Mutating a nanobody against the ferredoxin of naphthalene 1,2-dioxygenase

The starting design was a nanobody that lay with all three CDR loops against its target, the ferredoxin component of the naphthalene 1,2-dioxygenase system from Pseudomonadota.

Target sequence: MTASQALIFPEQANSGQWIAVGTLAELFGQGDCAGVQVSGRKVGLFKVDDELFAVDDICTHGNALLSDGDLDGYEIECPLHAGAFDLRSGKALCSPLLKNTRCHQVKAEDGCVFVQLVTVEA

Starting nanobody sequence: QVQLQESGGGLVQAGGSLRLSCAASGSSISNYIMGWYRQAPGKEREFVAGILGERYTNYADSVKGRFTISRDNDTVYLQMNSLKPEDTAVYYCAAYSPVVSRHREPSQYWGQGTQVTVSS

Modelled complex:
């Protein structure tokens, strides 16, 4: 098979809006951070208690993945210590020169996790 | 890593049934999003049915009520009932994981496809 198109598993048939990315057990069974690729975009997923958050996974200040970073409450710190972000807003917290990251929508239904990408820059 | 092989396609009269199978080898597919896609001549490949975990399933509107996706360990099935000429296509099994945090790239595997032809 030579098809190179990204696979999608829409929440509703023929919908491109919400895309399944896995189960809670698979994504968060060994930690509260996970990285996924959705429609060619790298997205970091984070679980804080029973809340889920999704942001662009590539740190805006460096070539590192936020899903590899250190989660503390609603704050995610880049693993290279290039910056930290508030998961609820995407706001950069460590420096006024660090760009905010972009938040996407994420939900869990019946133990399955879905992401809805935001295509507009934050 | 994962190799997928479809079987069960063929020629069937409208109103008939077929059961497609997708056997996985190389690695377990238990953590993958599994799906069936189809491509008719001159058309783009389209989603038919998908299964995540044991029981979360979804179907294209055009096949709801007629097709059923299921799985048994490393085999995924598509039961196709009440077949119509419009269902004529090559059917592909796919295994997909969007997770990149462990591998840096998503995993995507396709079978070679099996032809389904529904005659009137």
């Amino acid at each position: 098979m030579t098809a190179s198109q990204a696979l999608i598993f829409p929440e509703q048939a023929n919908s491109g809006q919400w895309i399944a990315v896995g189960t809670l057990a698979e994504l968060f069974g060994q930690g509260d951070c996970a990285g996924v690729q959705v429609s060619g975009r790298k997205v970091g997923l984070f679980k804080v208690d029973d809340e889920l958050f999704a942001v662009d996974d590539i740190c805006t200040h460096g070539n590192a993945l936020l899903s590899d970073g250190d989660l503390d409450g609603y704050e995610i710190e880049c693993p290279l210590h290039a910056g930290a972000f508030d998961l609820r807003s995407g706001k950069a917290l460590c420096s006024p020169l660090l760009k905010n990251t972009r938040c996407h929508q994420v939900k869990a239904e019946d133990g399955c996790v879905f992401v809805q990408l935001v295509t507009v820059e934050a | 890593q994962v190799q997928l092989q479809e079987s069960g396609g063929g020629l069937v009269q409208a109103g008939g049934s077929l059961r497609l199978s997708c056997a996985a080898s190389g690695s377990s597919i238990s953590n993958y999003i599994m799906g069936w896609y189809r491509q008719a001549p001159g058309k783009e490949r389209e989603f038919v049915a998908g299964i995540l975990g044991e029981r979360y399933t979804n179907y294209a509107d055009s096949v709801k009520g007629r097709f059923t996706i299921s799985r048994d360990n490393d085999t995924v099935y598509l039961q196709m009932n009440s077949l119509k000429p419009e269902d004529t296509a090559v059917y592909y099994c796919a295994a997909y994981s969007p997770v990149v945090s462990r591998h840096r790239e998503p995993s995507q595997y396709w079978g070679q496809g099996t032809q389904v032809t529904v005659s009137s």

Residues are numbered sequentially along each chain, not by an antibody scheme. In CDR1, Ile33 rested on the target's Phe9, Ala20 and Val21, and framework Phe47 also met that phenylalanine. In CDR2, Leu52 and Tyr56 covered the target's Cys112, with the tyrosine extending to Phe114. In CDR3, Pro98 and Val100 formed backbone hydrogen bonds with the target's Gln37 and Gly35, respectively.

Every structure and binding outcome described here was computed rather than measured. Each candidate was made from the best design so far, the current lead, and compared with it.

The first candidate carried Y59R in CDR2 and tied with the starting design on predicted affinity. Neither tyrosine nor arginine kept a steady contact with the target, so the added charge had no evident partner. The mutation was not kept.

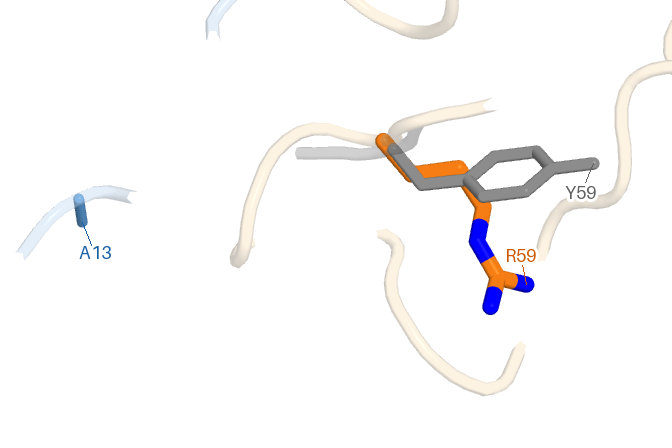
Y59R is shown with target Ala13; in the close-ups, old side chains are gray, new ones orange and target residues blue. Only one of the repeated predictions is pictured each time, with dashes for its possible hydrogen bonds; the description keeps to bonds found in a majority of the models.

Taken on its own, Y56F in CDR2 appeared to favor binding in the prediction. Without its hydroxyl, the ring kept the target's Cys112 and Phe114 and also reached Phe9 and Glu109. The pose shifted, and the binder's Arg55 gained a salt bridge to target Asp110. A wholly nonpolar ring may have settled more easily on this largely hydrophobic patch. This candidate became the current lead.

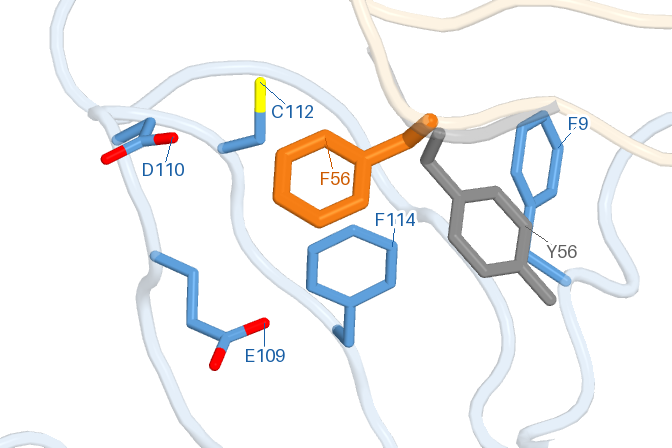
Y56F is shown with target Phe9, Glu109, Asp110, Cys112 and Phe114, the old binder laid onto the new pose.

With S30R in CDR1 and P98S and Q108K in CDR3, the modelled interface bound about as well as before. Ser98 kept the proline's contacts and added a hydrogen bond to the backbone of target Val21. Lys108 exchanged a hydrogen bond to the backbone of target Ala3 for a salt bridge with Glu11, while Arg30 found no steady partner. The new polar contacts brought no clear net benefit, and the lead was unchanged.

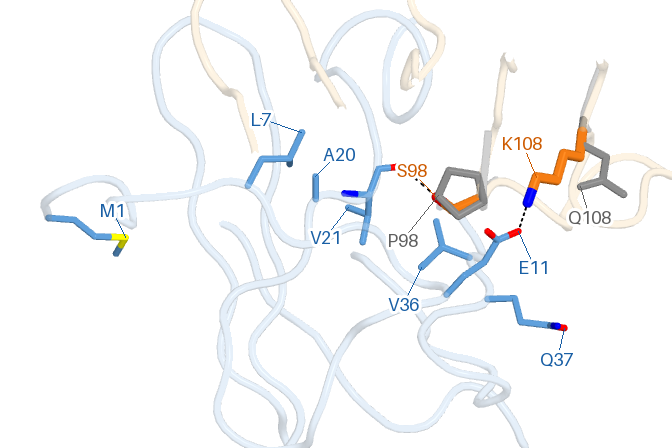
P98S and Q108K are shown with target Glu11, Val21, Val36 and Gln37.

The variant combining A94L and Q108K, at either end of CDR3, was expected to keep the affinity of the current lead. Lys108 again paired with target Glu11, and position 94 had no steady target contact as either alanine or leucine. The pose shifted, with the binder's Asn58 moving from target Phe9 to Leu7. This candidate was set aside.

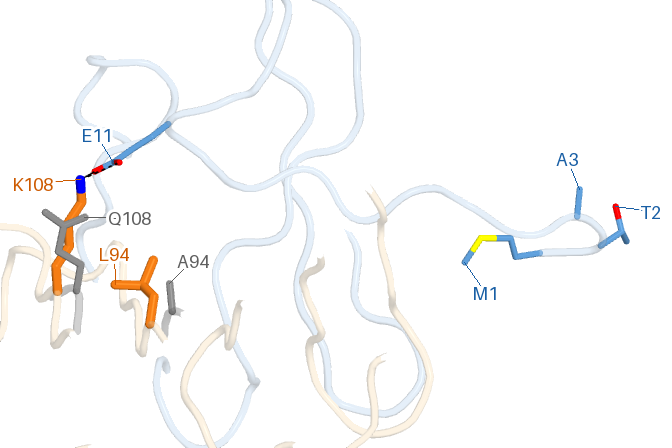
Q108K and A94L are shown with target Met1, Thr2, Ala3 and Glu11.

Against the current lead, the G50Y variant lost on predicted affinity. This CDR2 glycine had only grazed target Phe9. The tyrosine reached target Ala20, but the pose shifted and the binder's Asn58 lost Phe9, which now met its Tyr37, Ala94 and Tyr96. The glycine probably left room that the target needed, and it was retained.

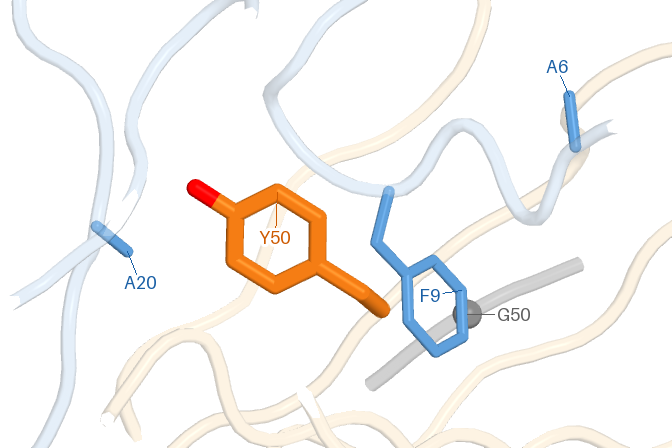
G50Y is shown with target Ala6, Phe9 and Ala20.

Taken together, G50F in CDR2 and R102Y and P106N in CDR3 appeared to disfavor binding strongly in the model. Phe50 lay against target Phe9 and Ala20, and the pose again moved. Tyr102 gave up the arginine's salt bridge to target Asp68, and Asn106 lost most of the proline's contact with target Gln37. Any of these could have contributed, and none was kept.

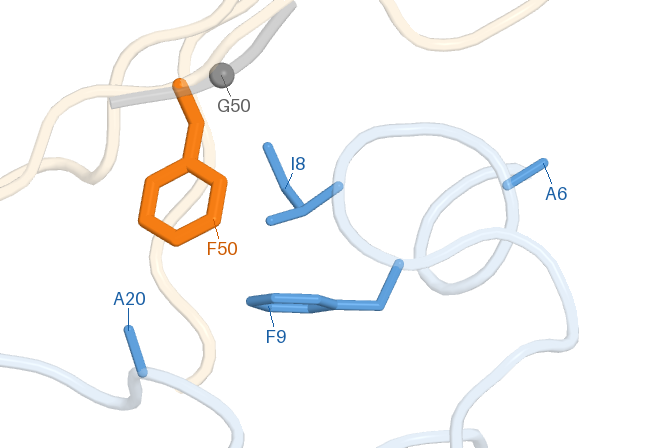
G50F is shown with target Ala6, Ile8, Phe9 and Ala20.

For the variant with A94L, P98S and Q108K, all in CDR3, the interface was predicted to bind better. Ser98 hydrogen-bonded to the backbone of target Val21, Lys108 paired with target Glu11, and Leu94 still made no steady contact. In the shifted pose, the binder's Leu52 reached target Leu7 and its Arg55 paired with Glu109. Adding P98S to the earlier A94L and Q108K pair had turned a tie into a gain, but P98S had also appeared in a tie, so its benefit seemed to depend on context. All three mutations passed into the new lead.

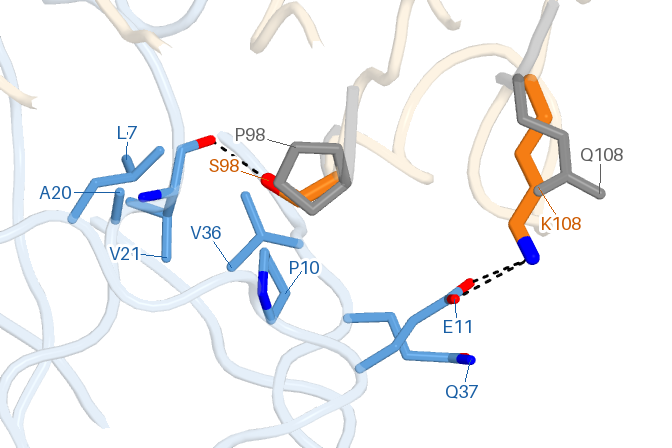
P98S and Q108K are shown with target Leu7, Pro10, Glu11, Val21 and Gln37.

The S98N variant, altered in CDR3, was expected to lose much of its affinity. Asparagine kept the serine's contacts and added a hydrogen bond to the backbone of target Ala20 and packing on Val36. Elsewhere, however, the binder's Ile33 lost target Leu7, and its Thr57 lost a backbone hydrogen bond to the same residue. The longer polar side chain may have disturbed the wider fit, although the contacts did not explain so large a loss. Ser98 stayed.

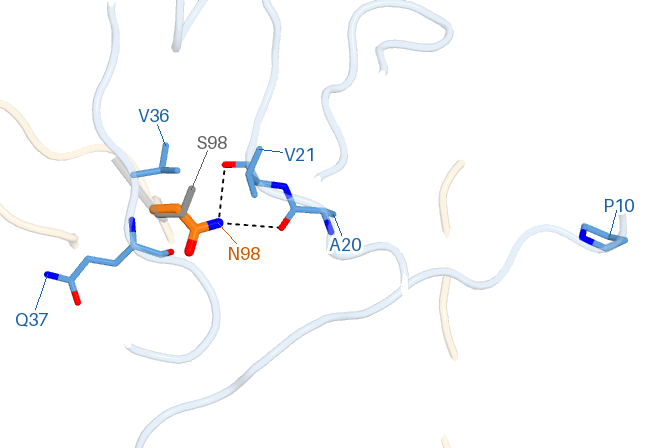
S98N is shown with target Pro10, Ala20, Val21, Val36 and Gln37.

The candidate with I33F in CDR1 and F56Y in CDR2 lost heavily to the current lead on computed affinity. Phe33 kept the isoleucine's hydrophobic partners and added target Gly22. Tyr56 hydrogen-bonded to target Asp110, while the binder's Arg55 lost its salt bridge to Glu109. Tyrosine had already fared worse at position 56, and a ring at 33 may have been too bulky, but their shares could not be separated. Both were discarded.

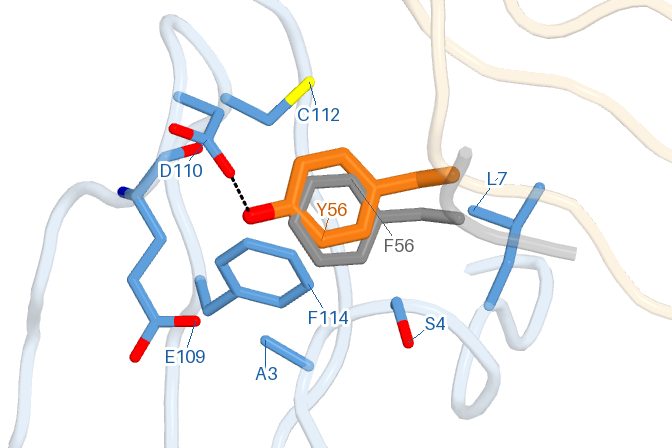
F56Y is shown with target Leu7, Glu109, Asp110, Cys112 and Phe114.

As a pair, G50R in CDR2 and S98L in CDR3 were predicted to disfavor binding. Arg50 met target Phe9 and formed a salt bridge with Glu11, but the binder's Ile33 and Phe47 both lost hydrophobic contacts. Leu98 reached target Pro10 and could not make the serine's side-chain hydrogen bond to Val21. Crowding at either position was a plausible cause, and the lead stood.

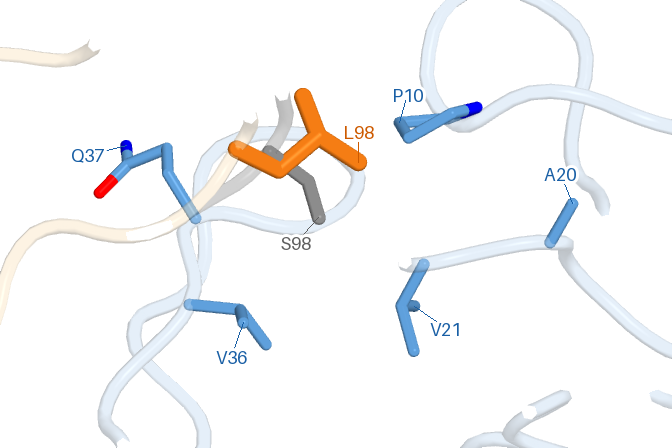
S98L is shown with target Pro10, Ala20, Val21, Val36 and Gln37.

With R104H in CDR3, the computed interface bound essentially no differently. Neither arginine nor histidine held a steady contact with the target, which probably explained the tolerance. Arg104 was retained.

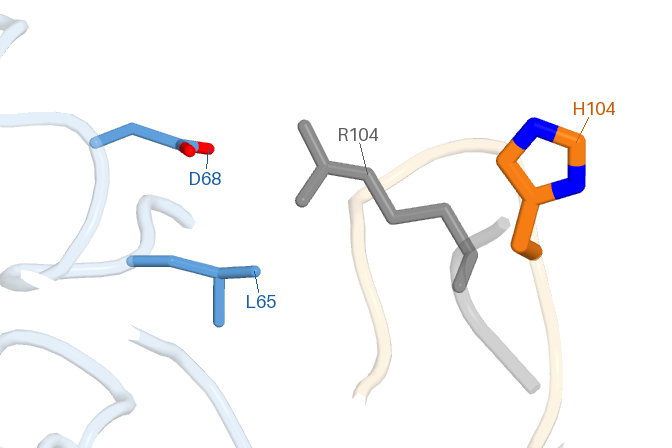
R104H is shown with target Leu65 and Asp68.

The variant with I33N in CDR1 and S97R in CDR3 was predicted to lose affinity severely. It could not be placed on the target with confidence, so its contacts were unknown. Ile33 had covered target Leu7, Phe9, Pro10, Ala20 and Val21, a nonpolar surface ill suited to asparagine. Ser97 had hydrogen-bonded to target Glu26, and arginine may have been too long there despite its complementary charge. Neither was carried forward.

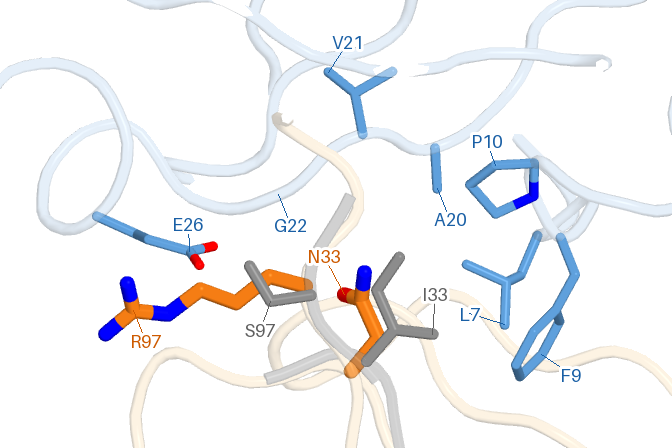
I33N and S97R are shown with target Phe9, Pro10, Ala20, Val21 and Glu26, the variant laid onto the earlier design's pose.

Against the current lead, the candidate with T57F in CDR2 and Y96R and S101Q in CDR3 lost on predicted affinity. Phe57 lacked the threonine's backbone hydrogen bond to target Leu7. Arg96 traded the tyrosine's packing on target Pro10 and Glu11 for a salt bridge with Glu11, but the binder's Lys108 lost its own bridge there, suggesting competition for one carboxylate. Gln101 made no steady contact. The set was dropped, with no single cause isolated.

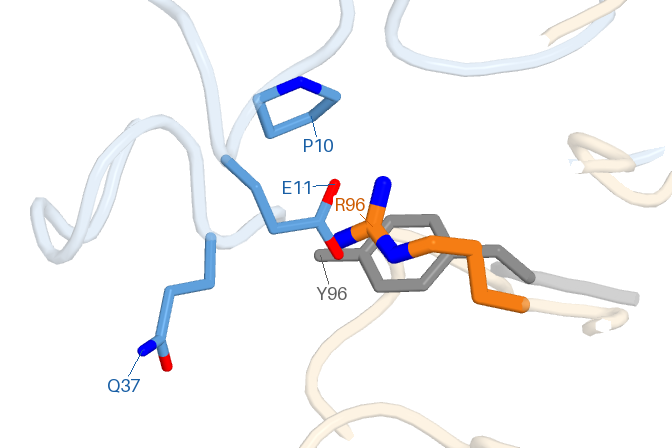
Y96R is shown with target Pro10, Glu11 and Gln37.

Together, F56L in CDR2 and R104F in CDR3 appeared to weaken the modelled binding. Leu56 kept target Cys112 and Phe114 but no longer reached Glu109 or Asp110, and the binder's Arg55 lost its bridge to Glu109. Phe104 only brushed target Gln37 and Lys42. Since position 104 had tolerated histidine, loss of the broad ring at 56 was the likelier cause, though unproven. The lead was unchanged.

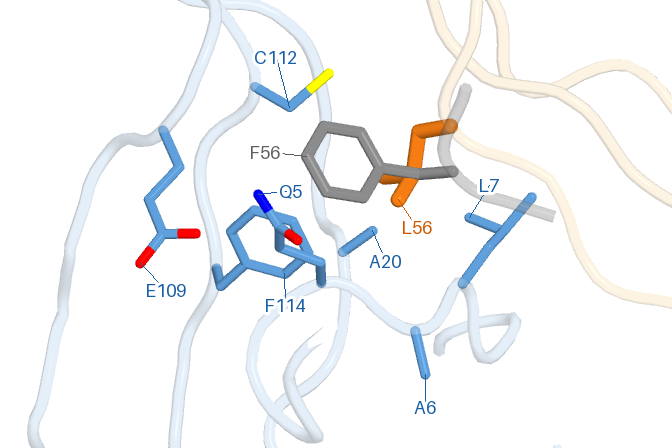
F56L is shown with target Leu7, Glu109, Cys112 and Phe114.

For the variant with G35K in CDR1 and S101G in CDR3, the predicted interface bound better. The binder's Gly35 had scarcely met target Phe9, whereas Lys35 lay against that ring and formed a salt bridge with Glu11. Lysine's hydrocarbon stem and charged tip suit such neighboring nonpolar and acidic residues. Position 101 touched the target only lightly before and after. The lysine offered the more visible explanation, but it was not tested alone. This candidate became the current lead.

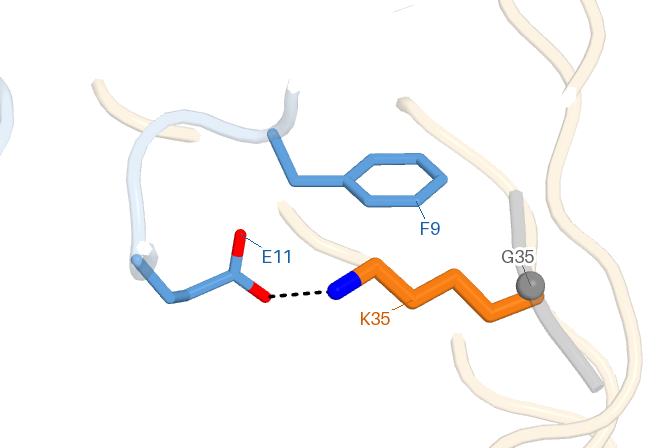
G35K is shown with target Phe9 and Glu11.

The N31G variant, changed in CDR1, was expected to keep about the same affinity. Glycine gave up the asparagine's hydrogen bond to target Thr23 and most of its packing on Thr23 and Glu26, while the binder's Ile33 regained target Ala20. The lost contacts were either worth little or compensated. Asn31 stayed.

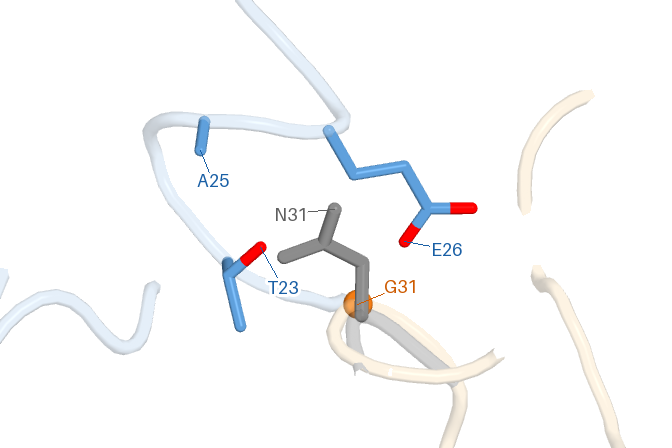
N31G is shown with target Thr23, Ala25 and Glu26.

The S97P variant, altered in CDR3, fell far below the current lead on predicted affinity. Proline lost the serine's hydrogen bond to target Glu26, and the neighboring Tyr96 and Ser98 lost their packing on target Glu11 and Pro10, respectively. A new bond from the Ser98 backbone to Glu26 evidently did not compensate. Proline's rigid ring may also have reshaped the loop, and the mutation was not kept.

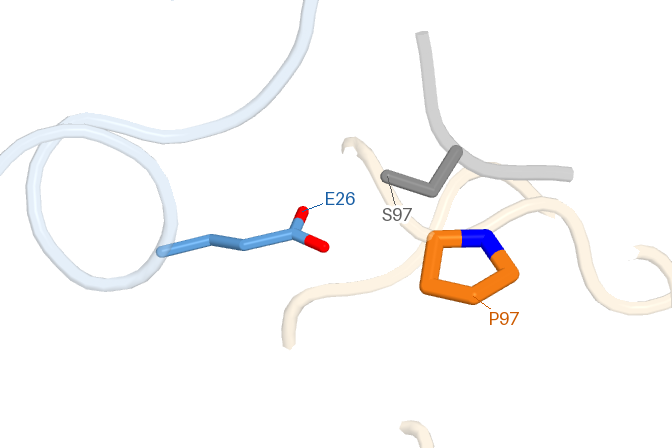
S97P is shown with target Glu26.

The best design overall therefore carried G35K, Y56F, A94L, P98S, S101G and Q108K. Its interface was modelled with confidence, and it was predicted to bind far better than the starting design.

Final nanobody sequence: QVQLQESGGGLVQAGGSLRLSCAASGSSISNYIMKWYRQAPGKEREFVAGILGERFTNYADSVKGRFTISRDNDTVYLQMNSLKPEDTAVYYCLAYSSVVGRHREPSKYWGQGTQVTVSS

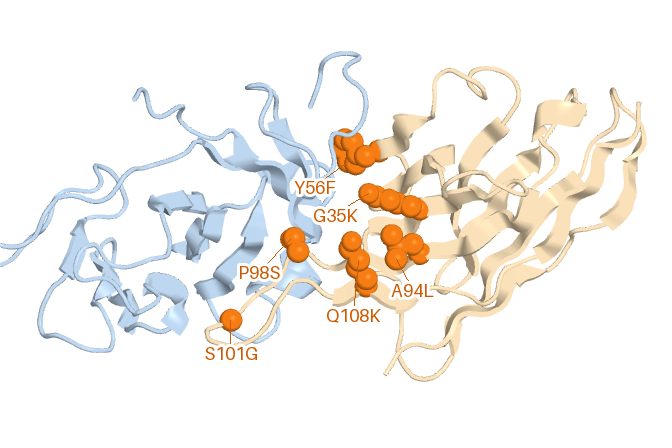
The final complex is shown with the target pale blue, the binder pale orange and the side chains that differ from the start as orange spheres.

The predictions favored a binder that covered the target's nonpolar patches without crowding them. Ile33 and Phe47 served the patch around target Phe9, while Leu52 and a phenylalanine at 56 served the one around Cys112 and Phe114. The target's acidic residues were met by positive side chains: Lys35 at Glu11, Arg55 at Glu109 and Asp110, and Arg102 at Asp68. Small serines at 97 and 98 bonded to target Glu26 and the Val21 backbone. Backbone hydrogen bonds tied binder positions 57, 98 and 100 to target Leu7, Gln37 and Gly35, respectively.

The predictions argued against large side chains at binder position 50, tyrosine at 56, proline at 97 and asparagine at 98. Less certainly, because other mutations accompanied them, they disfavored replacing Ile33 or putting leucine at 56 or 98. Positions 31, 59 and 104 each tolerated a substitution. An extra salt bridge or hydrogen bond did not by itself ensure better predicted binding, and the favored designs added such contacts while preserving most of the surrounding fit.